User: The target is an Apea-like HEPN domain-containing protein.

Target sequence: MSQASDSERENFRAFFSTLIGFDSKHRIYDMVWERFSQEIRLLLDNQYVFAPFWQHHNGVAGYTDWMDRLDRSRGAIRRALAAHDTATILSILFDRLYVLRNQLVHGGATWNSEVNRAQVRDGGALLGCLLPIFVDLMMDNPDHEWPMPHYPVVE

Starting minibinder: KKKREQMRFMLRALRPLLRLLVDFVEEVLEDGDDDDDEDDEELMERYEYAVAKVDEFTKRFRRSQ

Here is the predicted structure of the unmutated complex.
Amino acid sequence: MSQASDSERENFRAFFSTLIGFDSKHRIYDMVWERFSQEIRLLLDNQYVFAPFWQHHNGVAGYTDWMDRLDRSRGAIRRALAAHDTATILSILFDRLYVLRNQLVHGGATWNSEVNRAQVRDGGALLGCLLPIFVDLMMDNPDHEWPMPHYPVVE
Amino acid sequence: KKKREQMRFMLRALRPLLRLLVDFVEEVLEDGDDDDDEDDEELMERYEYAVAKVDEFTKRFRRSQ
């Protein structure tokens, strides 16, 4: 998974910000900060769903600093958590979920850690709760000009 | 006409999320972990609800055409 451009990342975050803005019952907030808060924190700290880790270990030039990038990412996540910045957390979370999905495609002996498999279950549970909420919010606000998220290509 | 364009946009936004959900749930079911049978059943219920929700949206799109 390659790094999204600045405009693609902004559209991704903007999509979640729009959903959160229409979520008058705070259903997304409750999923991120209550129901799945521990699962999300574990996923965001997991180096095996951090794309630069795989870029380096797959021999892509320019990623020998992947540990420094991980440290900076962890710093940005800590700041977003402290600020309760739900849109930023979701943006990073879904980027990590797409990396996790890509690991399923490459699932060989080197990927099958108990941590990553537990997080596939957590990802499924989280998505199963979030997707209906997203559908409801979009269907309730059809006249709004929704920003288009740019999801990574997984196949 | 404007409603149709909005519904096509909404489907394009939702389909990648649905695929991600499907891929994760299918992997969980193939894992064969017996320790969490009740959790697997809850996951399956949430999965089926989410799929049905997107399908309902898709049917509304087709009827509005």
């Amino acid at each position: 998974m390659s790094q999204a451009s600045d405009s693609e990342r902004e559209n991704f975050r903007a999509f979640f910000s729009t959903l959160i803005g229409f979520d008058s019952k705070h259903r997304i907030y409750d999923m991120v900060w209550e129901r799945f808060s521990q699962e999300i924190r574990l996923l965001l700290d997991n180096q095996y769903v951090f794309a630069p880790f795989w870029q380096h270990h797959n021999g892509v030039a320019g990623y020998t600093d992947w540990m420094d990038r991980l440290d900076r990412s962890r710093g940005a996540i800590r700041r977003a958590l402290a600020a309760h910045d739900t849109a930023t957390i979701l943006s990073i979370l879904f980027d990590r979920l797409y990396v996790l999905r890509n690991q399923l495609v490459h699932g060989g002996a080197t990927w099958n850690s108990e941590v990553n498999r537990a997080q596939v279950r957590d990802g499924g549970a989280l998505l199963g709760c979030l997707l209906p909420i997203f559908v409801d919010l979009m269907m309730d606000n059809p006249d709004h000009e929704w920003p288009m998220p740019h999801y990574p290509v997984v196949e | 006409k404007k409603k149709r364009e909005q519904m096509r946009f909404m489907l394009r936004a939702l389909r990648p999320l649905l695929r991600l959900l499907v891929d994760f749930v299918e992997e969980v079911l193939e894992d064969g972990d017996d320790d969490d049978d009740e959790d697997d059943e809850e996951l399956m219920e949430r999965y089926e609800y989410a799929v049905a929700k997107v399908d309902e949206f898709t049917k509304r799109f087709r009827r509005s055409q």

Reply: All structures and binding outcomes here are computed predictions, not measurements.

User: What happens with the binder swaps L17I+L20F+F24R+V28I?

Reply: The original residues touch target side chains including Phe94, Leu97, Val120 and Leu127. The combination is predicted to be severely damaging. No reliable binding arrangement emerges; arginine may suit Phe24's largely nonpolar pocket poorly, but no swap is isolated.

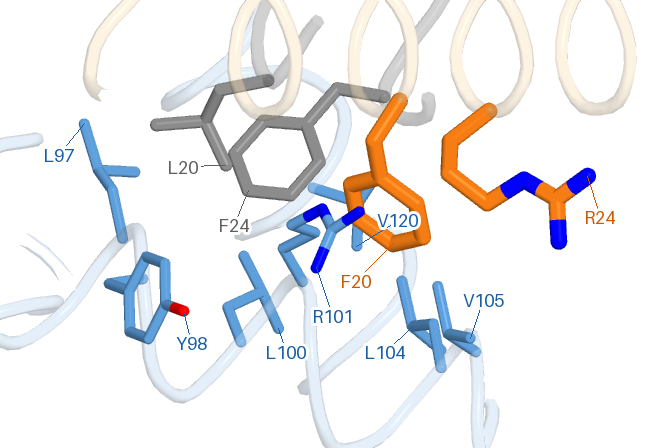
F24R and L20F near target Leu97, Tyr98 and Arg101, with old side chains gray, new ones orange and target residues blue. Dashes in these pictures mark polar contacts in a single prediction; only those that persist from model to model count as bonds in the text.

User: What about L21F+F57Y?

Reply: Binder Leu21 meets target Gly124, Leu127 and Gly128, while Phe57 meets Met139. The pair is predicted to be tolerated. The new rings also reach target Leu131 and Val135, respectively, without clear benefit, so the start remains the working design.

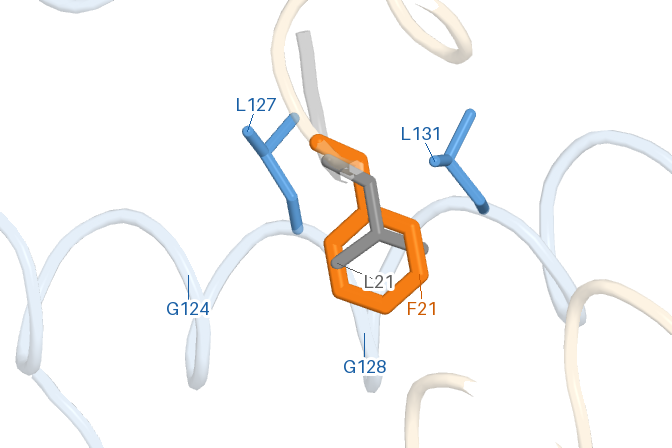
L21F beside target Gly124, Leu127, Gly128 and Leu131.

User: And L14E+L21M+D31Q+L43Y?

Reply: The binder leucines cover target residues including Val135, Leu127 and Ala125, and Asp31 pairs with target Arg117. This round is predicted to be very damaging. Binder Gln31 and Tyr43 form hydrogen bonds, but the salt bridge disappears and Glu14 loses target Val135. Charge on that nonpolar patch may be costly.

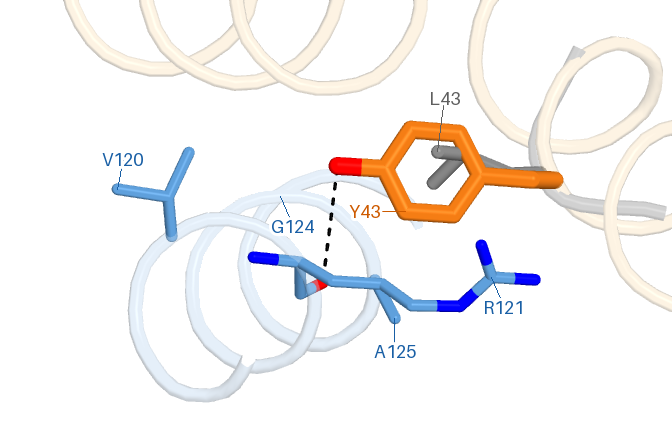
L43Y near target Arg121, Gly124 and Ala125.

User: How does L20M+D40E fare?

Reply: Binder Leu20 rests among target Phe94, Leu97 and Tyr98; Asp40 pairs with target Arg121. The swaps are predicted to be tolerated but are not kept. Flexible methionine preserves leucine's contacts, while the lost salt bridge appears dispensable here.

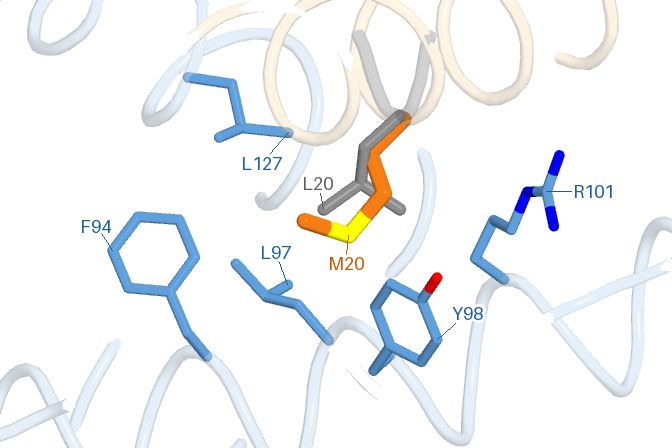
L20M among target Phe94, Leu97 and Tyr98.

User: What does D39K+R46L do?

Reply: Binder Asp39 grazes target Arg121, and Arg46 lies on target Gly128 and Cys129. The pair is predicted to be advantageous and enters the working design. Lys39 now rests against target Arg121, Leu46 adds target Ala125, and binder Glu42 pairs with target Arg35. Leucine plausibly suits this small, uncharged patch, though either swap could be responsible.

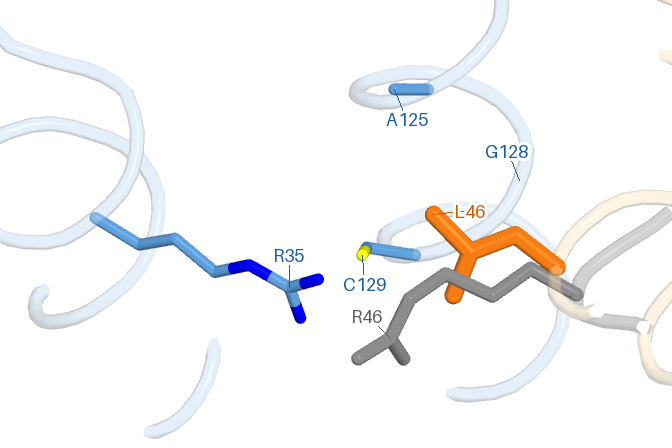
R46L near target Arg35, Ala125, Gly128 and Cys129.

User: What about L20Y+F57N?

Reply: Binder Leu20 touches target Leu97, Tyr98, Arg101 and Leu127; Phe57 touches target Met139. These swaps are predicted to be tolerated, leaving the working design unchanged. Tyrosine loses both leucines and asparagine makes little contact, but binder Gln6 and Met7 reach target Met139, perhaps compensating.

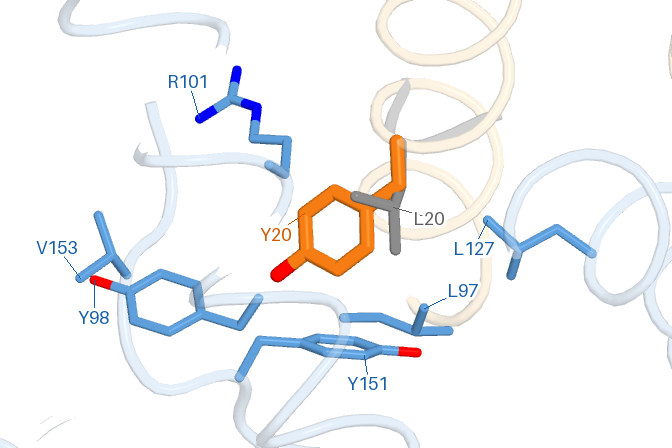
L20Y near target Leu97, Tyr98, Arg101 and Leu127.

User: And P16T alone?

Reply: Pro16, in the binder's first helix, touches target Tyr151 and makes a backbone hydrogen bond to target Tyr98. The swap is predicted to be advantageous and is kept. Thr16 meets target Phe12, while binder Met10 gains target Phe15 and Leu19. Removing proline restores a backbone NH, which may let the helix settle better.

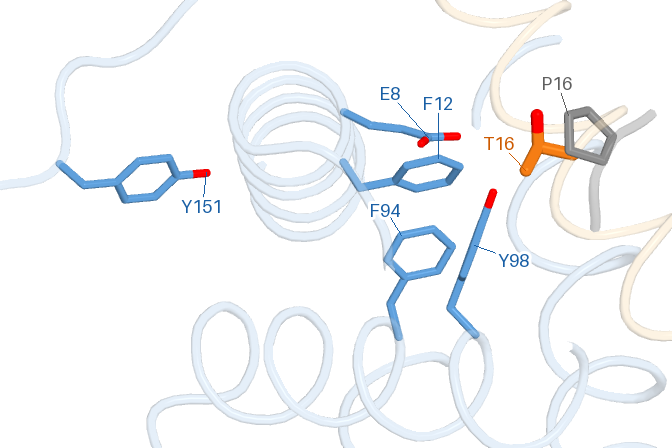
P16T near target Phe12, Tyr98 and Tyr151.

User: How about Q6E+L17I+F24L+E42V?

Reply: Binder Gln6 hydrogen-bonds to target Trp146's backbone, Leu17 meets an aromatic cluster, Phe24 fills its pocket, and Glu42 pairs with target Arg35. The set is predicted to be damaging. Both polar links vanish, and Leu24 misses target Leu97, Leu100, Leu104 and Leu127. An underfilled pocket is one likely contributor.

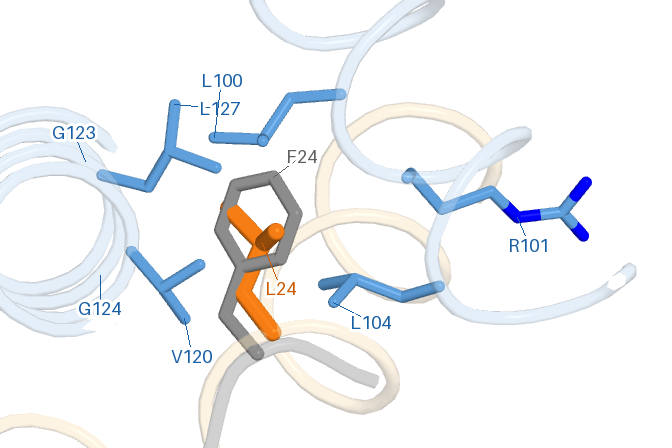
F24L among target Leu100, Leu104, Val120 and Leu127.

User: What comes of L21V+E42M?

Reply: Binder Leu21 spans target Gly124, Leu127 and Gly128, and Glu42 pairs with target Arg35. This pair is predicted to be damaging. Shorter valine keeps only Leu127, binder Leu17 and Phe24 lose that residue, and the salt bridge goes. These losses may matter in combination.

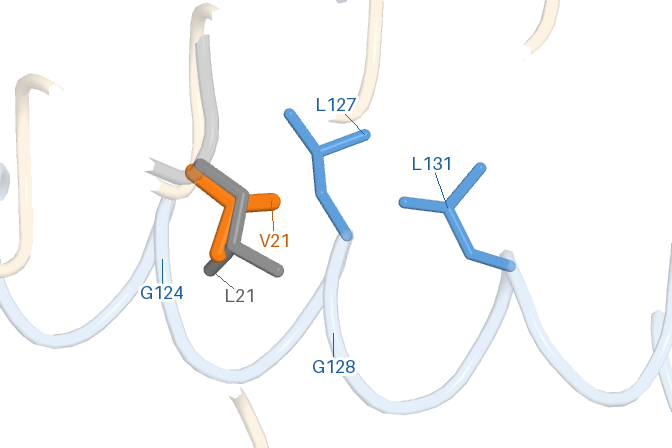
L21V beside target Gly124, Leu127 and Gly128.

User: And E27Y+E42D?

Reply: Binder Glu27 lies against target Leu104 and Val120, with Glu42 again at target Arg35. The round is predicted to be tolerated but is not adopted. Tyrosine adds target Arg117 and aspartate drops the salt bridge, suggesting that link is not essential.

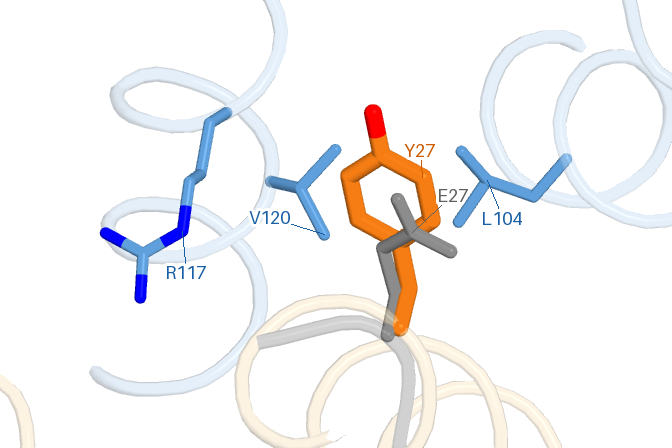
E27Y near target Leu104, Arg117 and Val120.

User: What about F24Q+K39W?

Reply: Binder Phe24 sits in the leucine-lined pocket, and Lys39 rests on target Arg121. The result is predicted to be strongly damaging. Trp39 adds target Ala125, while Gln24 hydrogen-bonds to target Gly124's backbone but abandons the leucines. That bond probably cannot replace a buried ring.

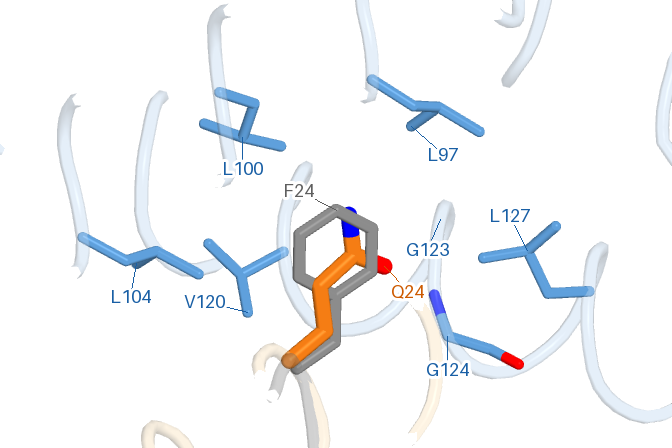
F24Q among target Leu97, Leu100, Val120 and Gly124.

User: And F24N+F57W?

Reply: Binder Phe24 occupies the same pocket, while Phe57 covers target Val135, Met138 and Met139. This is predicted to be severely damaging. Trp57 keeps those partners, but Asn24 holds only target Val120, pointing again to lost nonpolar packing.

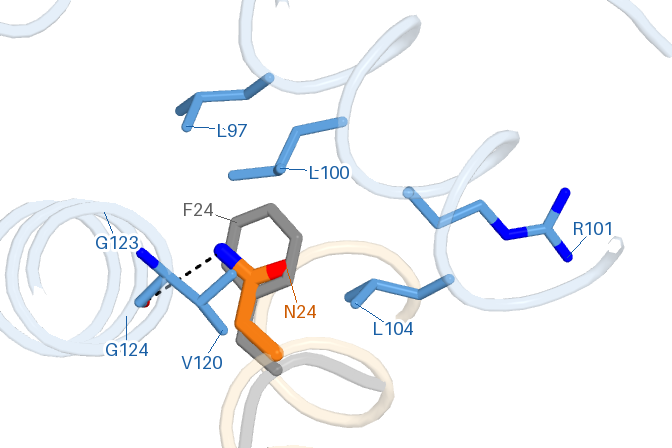
F24N among target Leu97, Leu100, Leu104 and Val120.

User: How does L18M+E27Q+K39L+F57L do?

Reply: In order, the old residues' target partners include Leu131, Leu104, Arg121 and Met139. The set is predicted to be tolerated and is not retained. Every replacement keeps its contacts, suggesting that these sites accept several side chains of adequate reach.

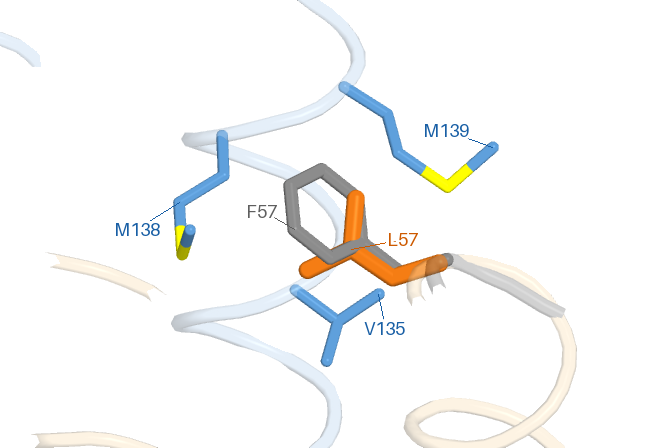
F57L beside target Val135, Met138 and Met139.

User: What happens with M10Q+A13F+L20I+D31N?

Reply: Binder Met10 and Ala13 share target Phe15, Leu20 touches target Phe94, Arg101 and Leu127, and Asp31 pairs with target Arg117. Together the swaps are predicted to be advantageous and join the working design. Phe13 nestles among target Phe15, Phe16 and Phe134, Ile20 trades target Phe94 for Tyr98, and Gln10 and Asn31 shed contacts. Aromatic packing may drive the gain, though its effect is not isolated.

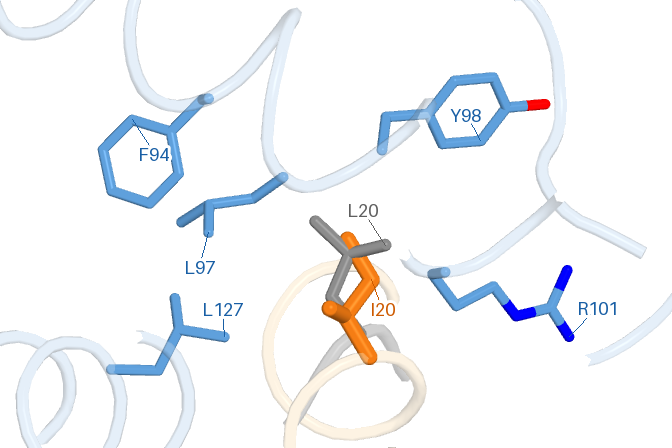
L20I near target Phe94, Tyr98, Arg101 and Leu127.

User: And R8Q+R12D+G32S+R60L?

Reply: Binder Arg8 and Gly32 have no lasting partners; Arg12 touches target Val153, and Arg60 target Met139. The changes are predicted to be tolerated but are not kept. Asp12 loses contact, and Leu60 keeps its packing without the backbone hydrogen bond, so the lost interactions probably contribute little.

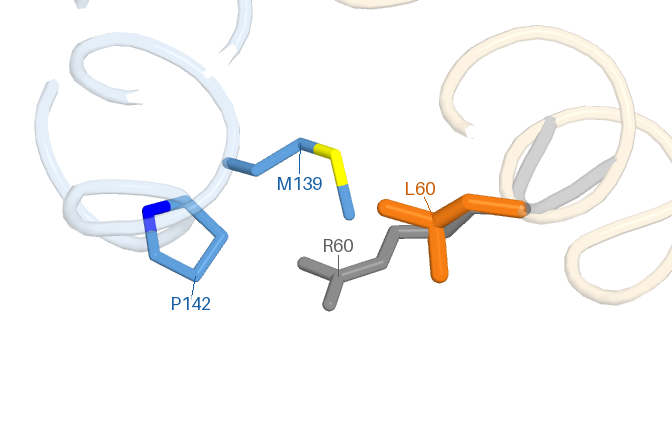
R60L near target Met139 and Pro142.

User: What about Q10S+D23W+D34F+D40L?

Reply: Binder Gln10 touches target Met138, Asp34 brushes target Arg117, and Asp23 and Asp40 pair with target Arg101 and Arg121. The round is predicted to be damaging. The new rings lie against those two arginines, but both salt bridges vanish and Ser10 scarcely reaches its partner. Removing several acids beside this basic surface may be the cost.

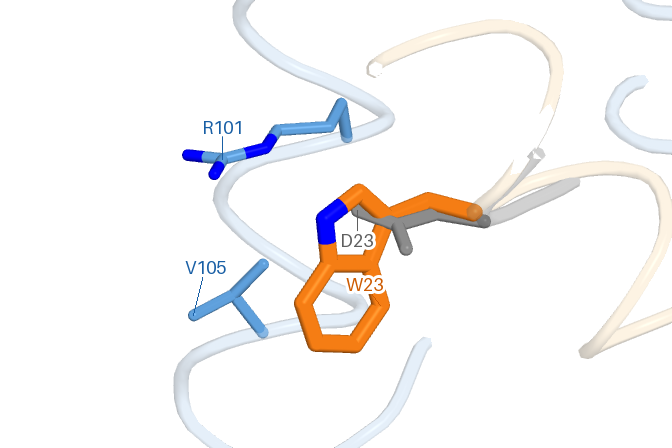
D23W beside target Arg101 and Val105.

User: And E27D alone?

Reply: Binder Glu27 contacts target Leu104 and Val120. Shortening it is predicted to be tolerated, and the working design stands. Aspartate keeps both and adds a salt bridge to target Arg117; the contacts do not explain why no gain follows.

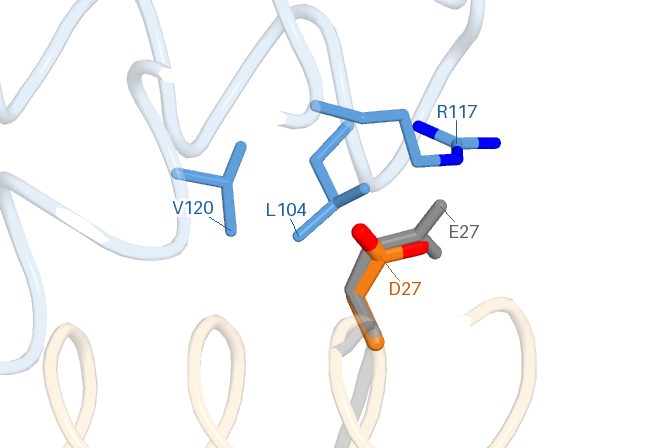
E27D near target Leu104, Arg117 and Val120.

User: How about R12K+L17E+I20F+L21V?

Reply: Binder Arg12 touches target Val153, while Leu17, Ile20 and Leu21 surround target Leu127. The combination is predicted to be tolerated but is not adopted. Lys12 moves to target Tyr151, and only Val21 of the other three keeps Leu127. Glu17 hydrogen-bonds to that tyrosine, perhaps offsetting the cost of charge in nonpolar surroundings.

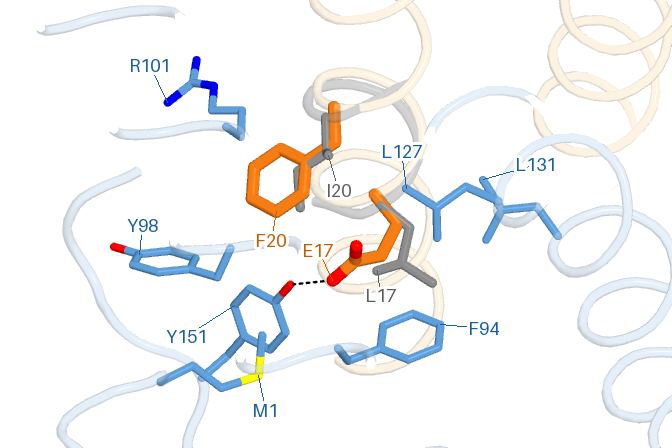
L17E and I20F near target Phe94, Tyr98, Leu127 and Tyr151.

User: What does D55E do?

Reply: Asp55, on the binder's second helix, has no persistent target partner. The swap is predicted to be tolerated and is not kept. Glutamate also stays unengaged and carries the same charge, which probably explains the unchanged result.

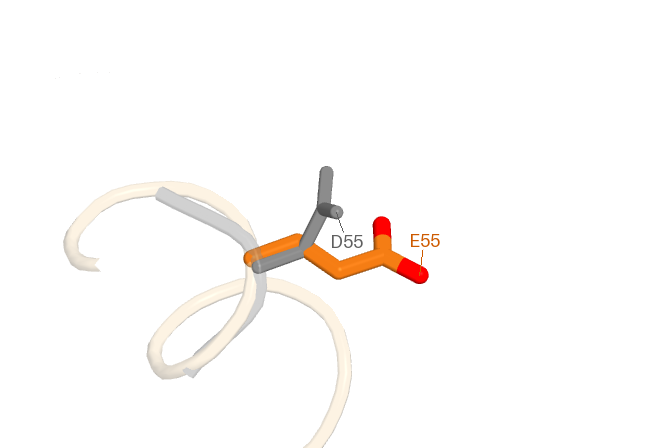
D55E, with no target residue close enough to draw.

User: Which design is best overall?

Reply: The working design carrying D39K+R46L, P16T and M10Q+A13F+L20I+D31N is predicted to be far better than the start, with a confidently modelled interface.

Final sequence: KKKREQMRFQLRFLRTLLRILVDFVEEVLENGDDDDDEKDEELMELYEYAVAKVDEFTKRFRRSQ

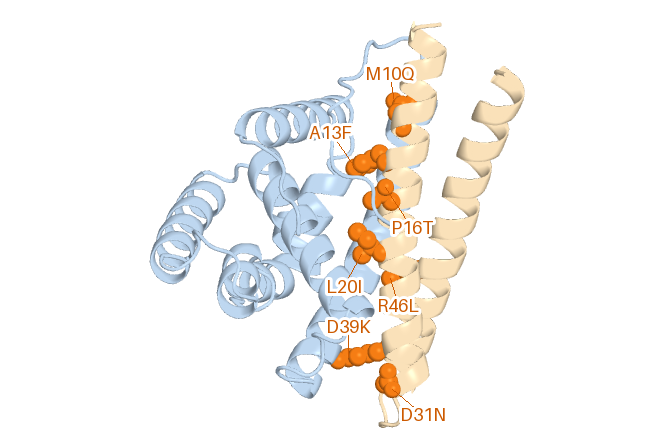
The final complex, with the target pale blue, the binder pale orange and side chains that differ from the start as orange spheres.

User: What does this target want from a binder?

Reply: The predictions favor a nonpolar first-helix face built around binder Phe24, whose ring fills the pocket lined by target Leu97, Leu100, Leu104 and Leu127. Every round replacing it fares worse, though always alongside other swaps. They also favor threonine over proline at binder position 16 and, within their combinations, Phe13 against the target's phenylalanines and Leu46 over target Ala125 and Cys129.

Binder leucines 14, 17 and 21 complete that face, although 17 and 21 can change in some settings, and positions 20, 27 and 57 accept varied side chains. At the edge, the models favor acidic residues near target Arg101 and Arg121. They argue against stripping several of those acids together, possibly against charge at binder position 14, and above all against a smaller or polar side chain at binder position 24.